# Varying a nanobody against a Streptomyces DUF5133 protein

The target is a DUF5133 domain-containing protein from Streptomyces.

Target sequence: MPSLLRELVERCERLRRRSAADSDPQTARELEEATYTLCVLTGTRQLDTALYVARRQLADSLVRHQPLRH

Starting nanobody, numbered sequentially: QLQLQESGPGLVKPSETLSLTCTVSGGSISSSGDYWGWIRQPPGKGLEWIGHIDYRRSASYNPSLENRVTISVDTSKNQFSLKLSSVTAADTAVYYCARFHLDSGSGTVSLVRGQGTLVTVSS

All structures and outcomes here are computed predictions, and none has been measured.

## Round 1: S60T

Problem: The starting design is our first reference, the design to beat. Its CDR2 residue S60 grazes target M1. Should we worry that S60T might wreck binding?

Solution: No, predicted binding hardly moves, and the reference stays. T60 rests against target M1, but binder L102 loses target L4, perhaps cancelling any benefit.

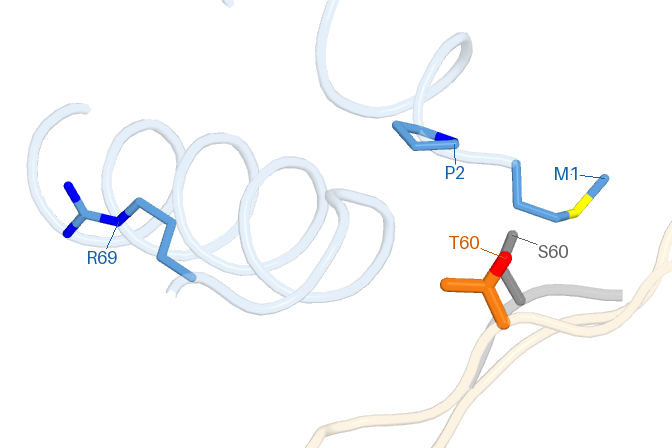
S60T near target M1, P2 and R69, with the old side chain gray, the new one orange and target residues blue. Dashes in these pictures mark polar contacts in a single prediction; some don't hold up in repeat predictions, and the text doesn't count them.

## Round 2: L111E

Problem: In CDR3, binder L111 lies against target Y36 and V40. Say we introduce L111E: gain, loss or no real change?

Solution: A predicted loss, with no reliable pose. A charged carboxylate probably suits this hydrophobic patch poorly.

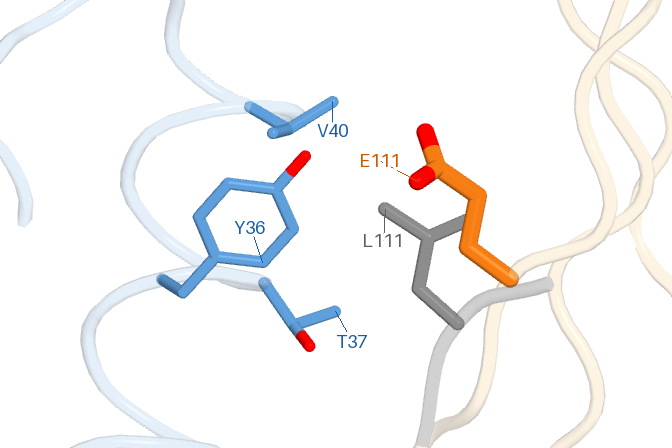
L111E beside target Y36, T37 and V40.

## Round 3: L111F

Problem: L111F puts an aromatic ring on the same binder position, by target Y36 and V40. Would it beat the reference?

Solution: Probably not; it is predicted to fall short, and its placement is uncertain. Since glutamate also loses, the site may need leucine's shape as well as its hydrophobicity.

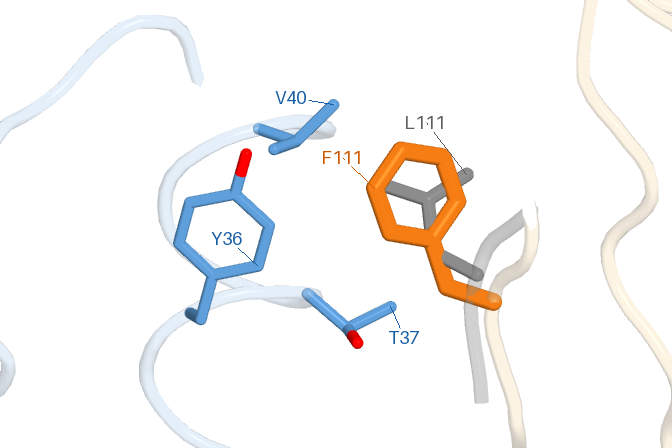
L111F beside target Y36, T37 and V40.

## Round 4: A59W

Problem: Binder A59, in CDR2, has no lasting contact with the target. Does A59W improve complementarity?

Solution: No, modelled binding is about the same. Even tryptophan finds no steady partner, and alanine stays.

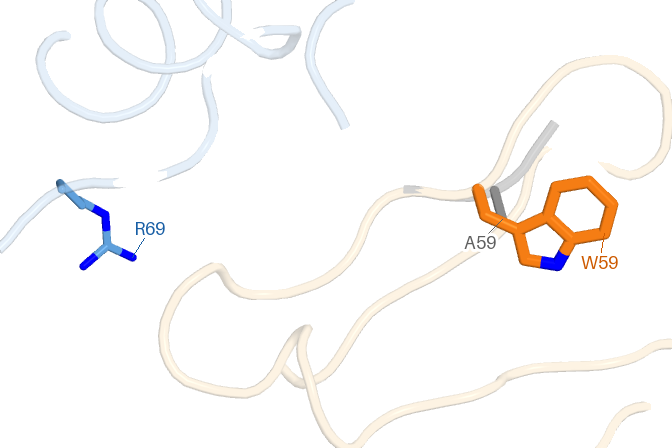
A59W with target R69.

## Round 5: A59T and L111E

Problem: Binder A59 makes no stable contact, while L111 meets target Y36 and V40. What verdict would you give A59T with L111E?

Solution: Unfavourable; predicted binding drops and no clear pose emerges. L111E loses on its own, making it the likely cause.

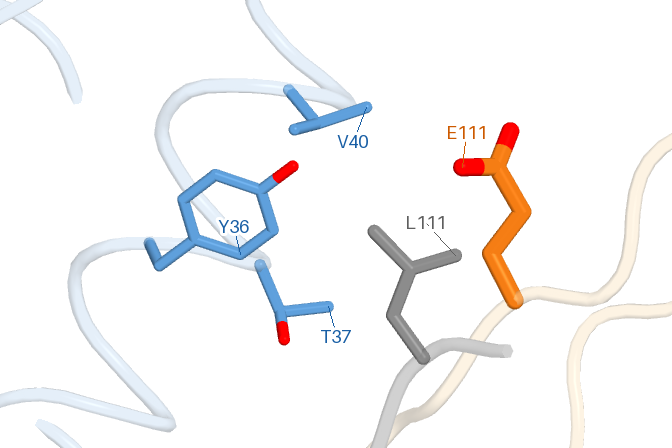
The L111E mutation of this pair, with target Y36, T37 and V40.

## Round 6: F100L and S110F

Problem: In the binder's CDR3, F100 touches target L4, T37, V40 and L41, while S110 has no regular partner. Is a variant with F100L and S110F worse than the reference?

Solution: Yes, it is predicted to be worse. Without a dependable pose or separate variants, neither mutation can take the blame.

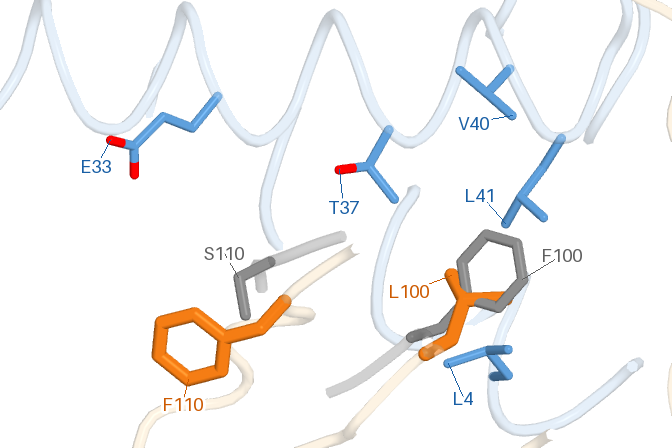
F100L and S110F with target L4, E33, T37, V40 and L41.

## Round 7: S60R

Problem: Binder S60 only brushes target M1. Is there reason to fear S60R?

Solution: Yes, binding is predicted to worsen, and the pose is unresolved. Threonine is tolerated here, so arginine's length or positive charge may be the trouble.

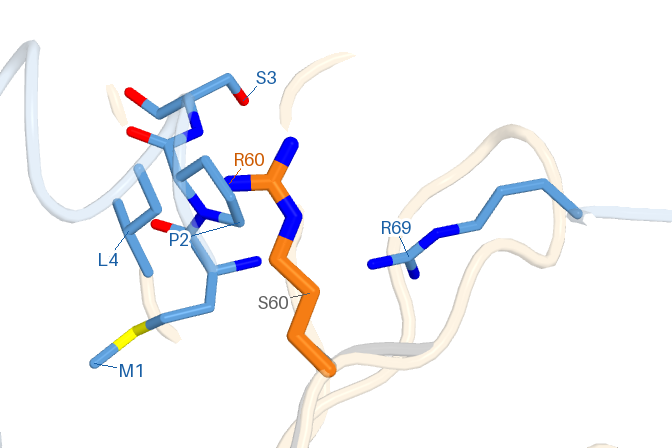
S60R laid onto the earlier design's pose, near target M1, P2, S3, L4 and R69.

## Round 8: G107Y

Problem: Binder G107, in CDR3, skims target R11 and R14. Suppose we make G107Y: gain, loss or little change?

Solution: A large predicted gain, and this becomes the reference. Y107 lies against target R11, R14, L15 and R18 and hydrogen-bonds to R14. Its ring probably gives these long side chains a surface that glycine cannot.

The pose also shifts. Binder D103 and T108 gain backbone hydrogen bonds to target R11, and binder V109 reaches target A34, while binder W49 and H52 leave target M1.

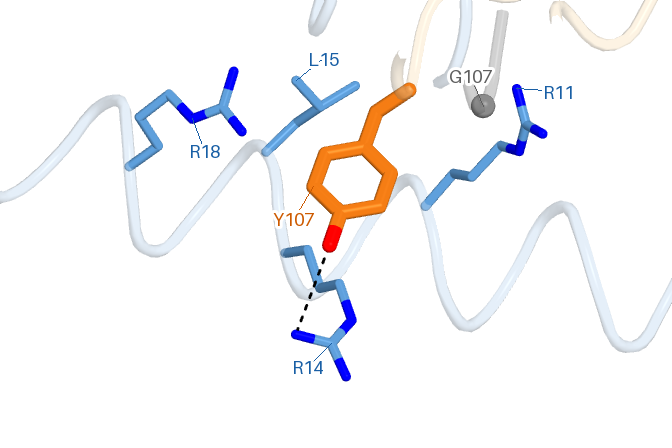
G107Y with target R11, R14, L15 and R18.

## Round 9: Y35R

Problem: In CDR1, binder Y35 leans on target L4. If built, would Y35R outdo the reference?

Solution: Probably not; it is predicted to fall far short. In a different pose, R35 forms a salt bridge with target E33 and touches target Y36. That ion pair apparently cannot replace the arrangement in which tyrosine covers a hydrophobic leucine.

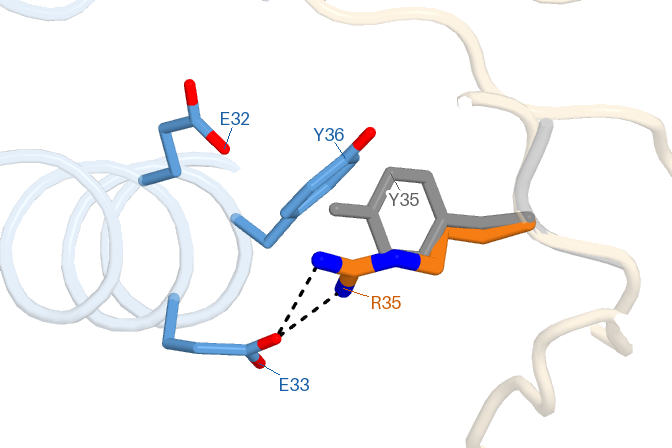
Y35R near target E32, E33 and Y36, with the old binder laid onto the new pose.

## Round 10: V109D and L111F

Problem: In CDR3, binder V109 nestles among target L8, R11, A34 and T37, and binder L111 meets target Y36 and V40. Do V109D and L111F improve the fit?

Solution: No, computed binding is far worse, with no trustworthy pose. L111F has already lost alone, and burying aspartate plausibly adds a penalty.

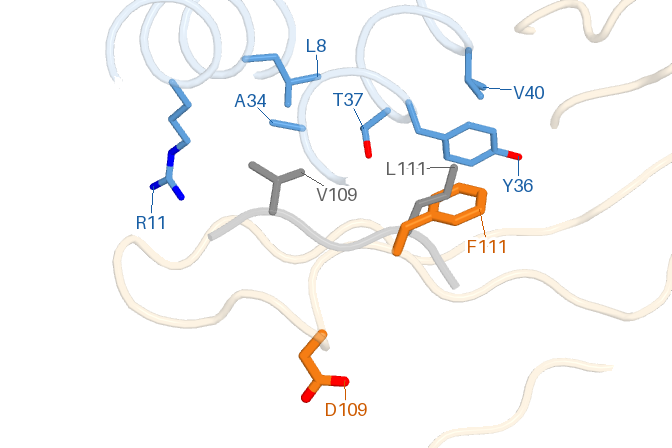
V109D and L111F laid onto the earlier design's pose, with target L8, R11, A34, Y36, T37 and V40.

## Round 11: F100W and Y107Q

Problem: Binder F100 contacts target L4, T37 and L41. Binder Y107 covers target R11, R14, L15 and R18, hydrogen-bonding to R14. How would you judge F100W with Y107Q?

Solution: Unfavourable; predicted binding falls steeply and the pose is uncertain. Tryptophan may crowd its site and glutamine gives up the ring, but their effects cannot be separated.

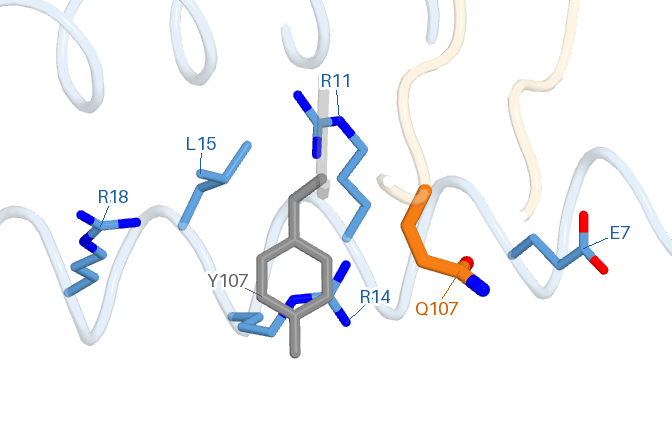
Y107Q with target E7, R11, R14, L15 and R18.

## Round 12: S60E and D103G

Problem: Binder S60 now touches target H70, sharing a hydrogen bond between backbones. In CDR3, binder D103 bonds through its backbone to target R11. Do S60E and D103G make a worse binder?

Solution: No, the variant is predicted to be better and becomes the reference. E60 meets target P2 and S3 and hydrogen-bonds to the S3 backbone. G103 keeps its bond to target R11, perhaps with less loop strain. This round alone cannot credit either mutation.

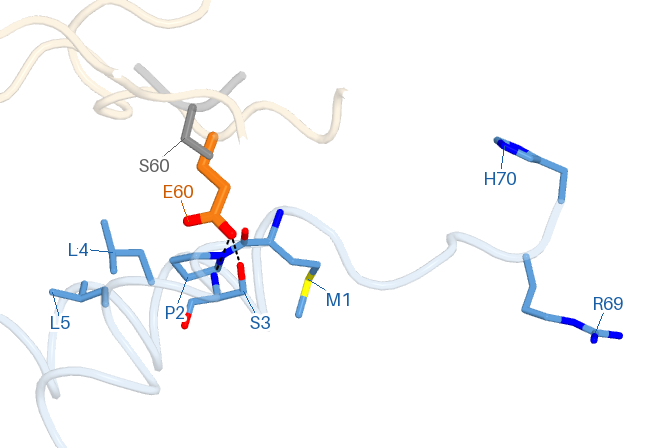
S60E with target M1 through L5, R69 and H70.

## Round 13: F100V

Problem: Binder F100 sits against target L4, T37 and L41. Should we worry about F100V?

Solution: No, it is expected to enhance binding, and it joins the reference. V100 touches only target T37, while binder L111 trades target Y36 for T37. The contacts do not explain the gain, though a compact, branched residue may let the loop settle better.

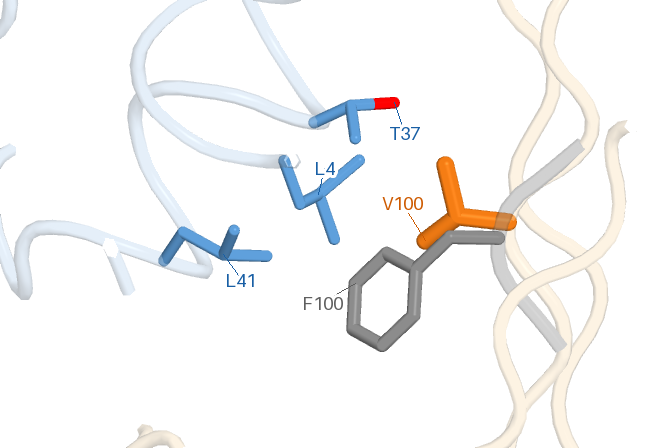
F100V with target L4, T37 and L41.

## Round 14: S106E

Problem: Binder S106, in CDR3, hydrogen-bonds through its backbone to target R11. Does S106E bring gain, loss or no real change?

Solution: A predicted loss. The backbone bond moves to target R14. Binder Y107 and T108 lose their packing against target R11 and E30 respectively, while binder L111 regains target Y36. Disturbing the loop may outweigh any attraction between glutamate and the arginines.

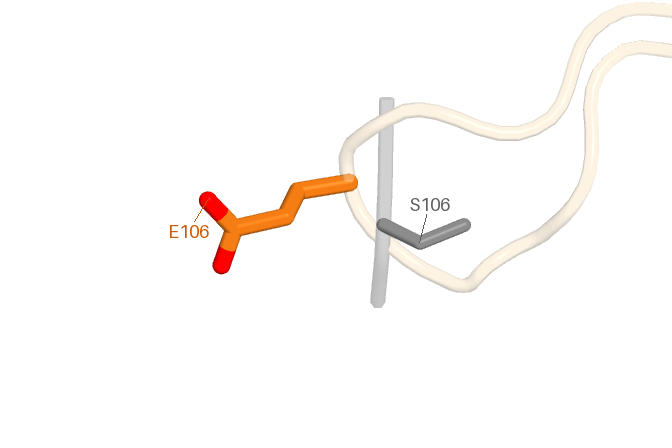
S106E, with no target residue close enough to draw.

## Round 15: L102I

Problem: Binder L102, in CDR3, rests on target L4, E7 and R11. Would L102I beat the reference?

Solution: Probably not; modelled binding is weaker. I102 keeps those partners, but binder Y107, T108 and L111 change contacts as in round 14. Branching nearer the backbone may nudge the loop out of place.

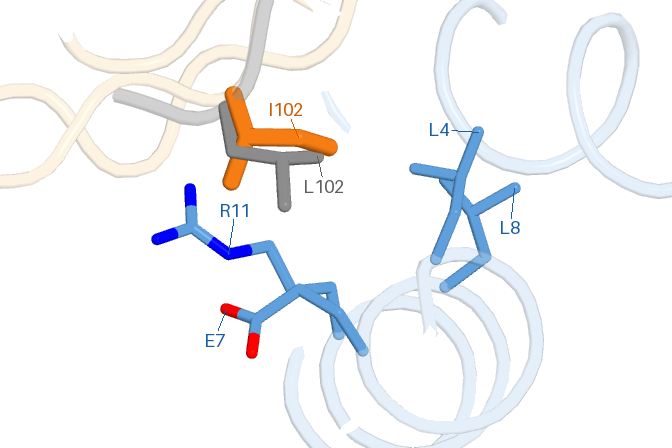
L102I with target L4, E7, L8 and R11.

## Round 16: E60S

Problem: Binder E60 touches target M1 and P2 and hydrogen-bonds to the backbone and side chain of target S3. Does E60S improve complementarity?

Solution: No, predicted binding is essentially unchanged, and the reference keeps E60. S60 holds no steady contact, so glutamate's contacts seem dispensable. This points to D103G behind the gain in round 12, although F100V has since changed the background.

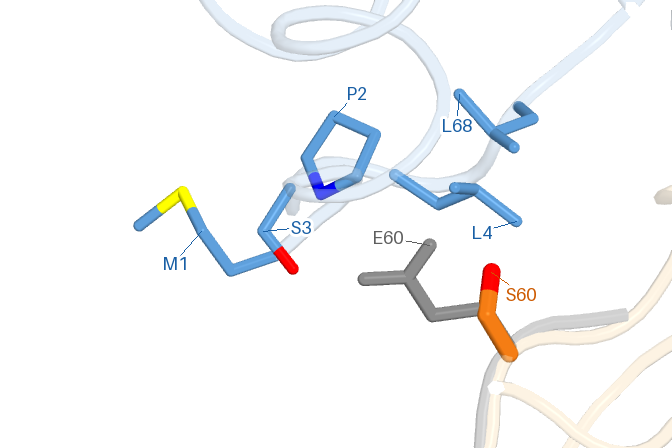
E60S with target M1, P2, S3, L4 and L68.

## What this target wants

The best design comes from round 13 and carries S60E, F100V, D103G and G107Y. It is predicted to bind far better than the start, with a confidently modelled interface.

Final sequence: QLQLQESGPGLVKPSETLSLTCTVSGGSISSSGDYWGWIRQPPGKGLEWIGHIDYRRSAEYNPSLENRVTISVDTSKNQFSLKLSSVTAADTAVYYCARVHLGSGSYTVSLVRGQGTLVTVSS

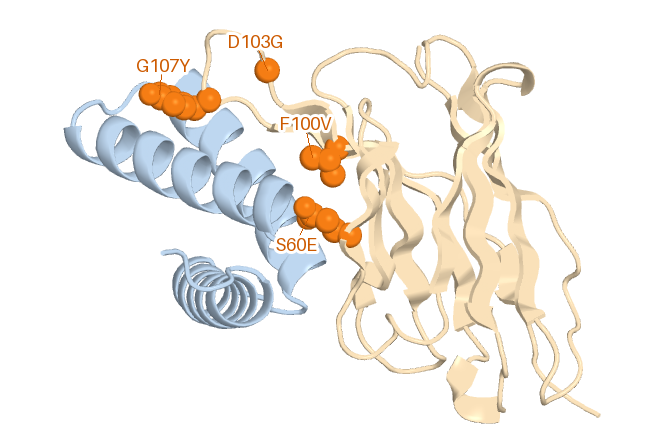
The whole final complex, with the target pale blue, the binder pale orange and side chains that differ from the start as orange spheres.

The predictions favor a CDR3 fitted closely to the target's helices. Aromatic binder Y107 covers target R11, R14 and L15, while the backbones of binder G103, S106 and T108 hydrogen-bond to target R11. Aliphatic side chains do much of the packing, with valine at binder positions 100 and 109 and leucine at 102 and 111.

Outside CDR3, binder Y35 and H52 meet target L4, binder I39 and W49 meet target V40, and W49 also reaches target L41. Binder position 60 accepts serine, threonine or glutamate, and 59 tolerates tryptophan.

In the binder, the predictions argue against arginine at 35 or 60, glutamate at 106 or 111, phenylalanine at 111 and isoleucine at 102. Aspartate at 109, glutamine at 107, leucine or tryptophan at 100 and phenylalanine at 110 are less certain liabilities, since each appears only alongside another mutation.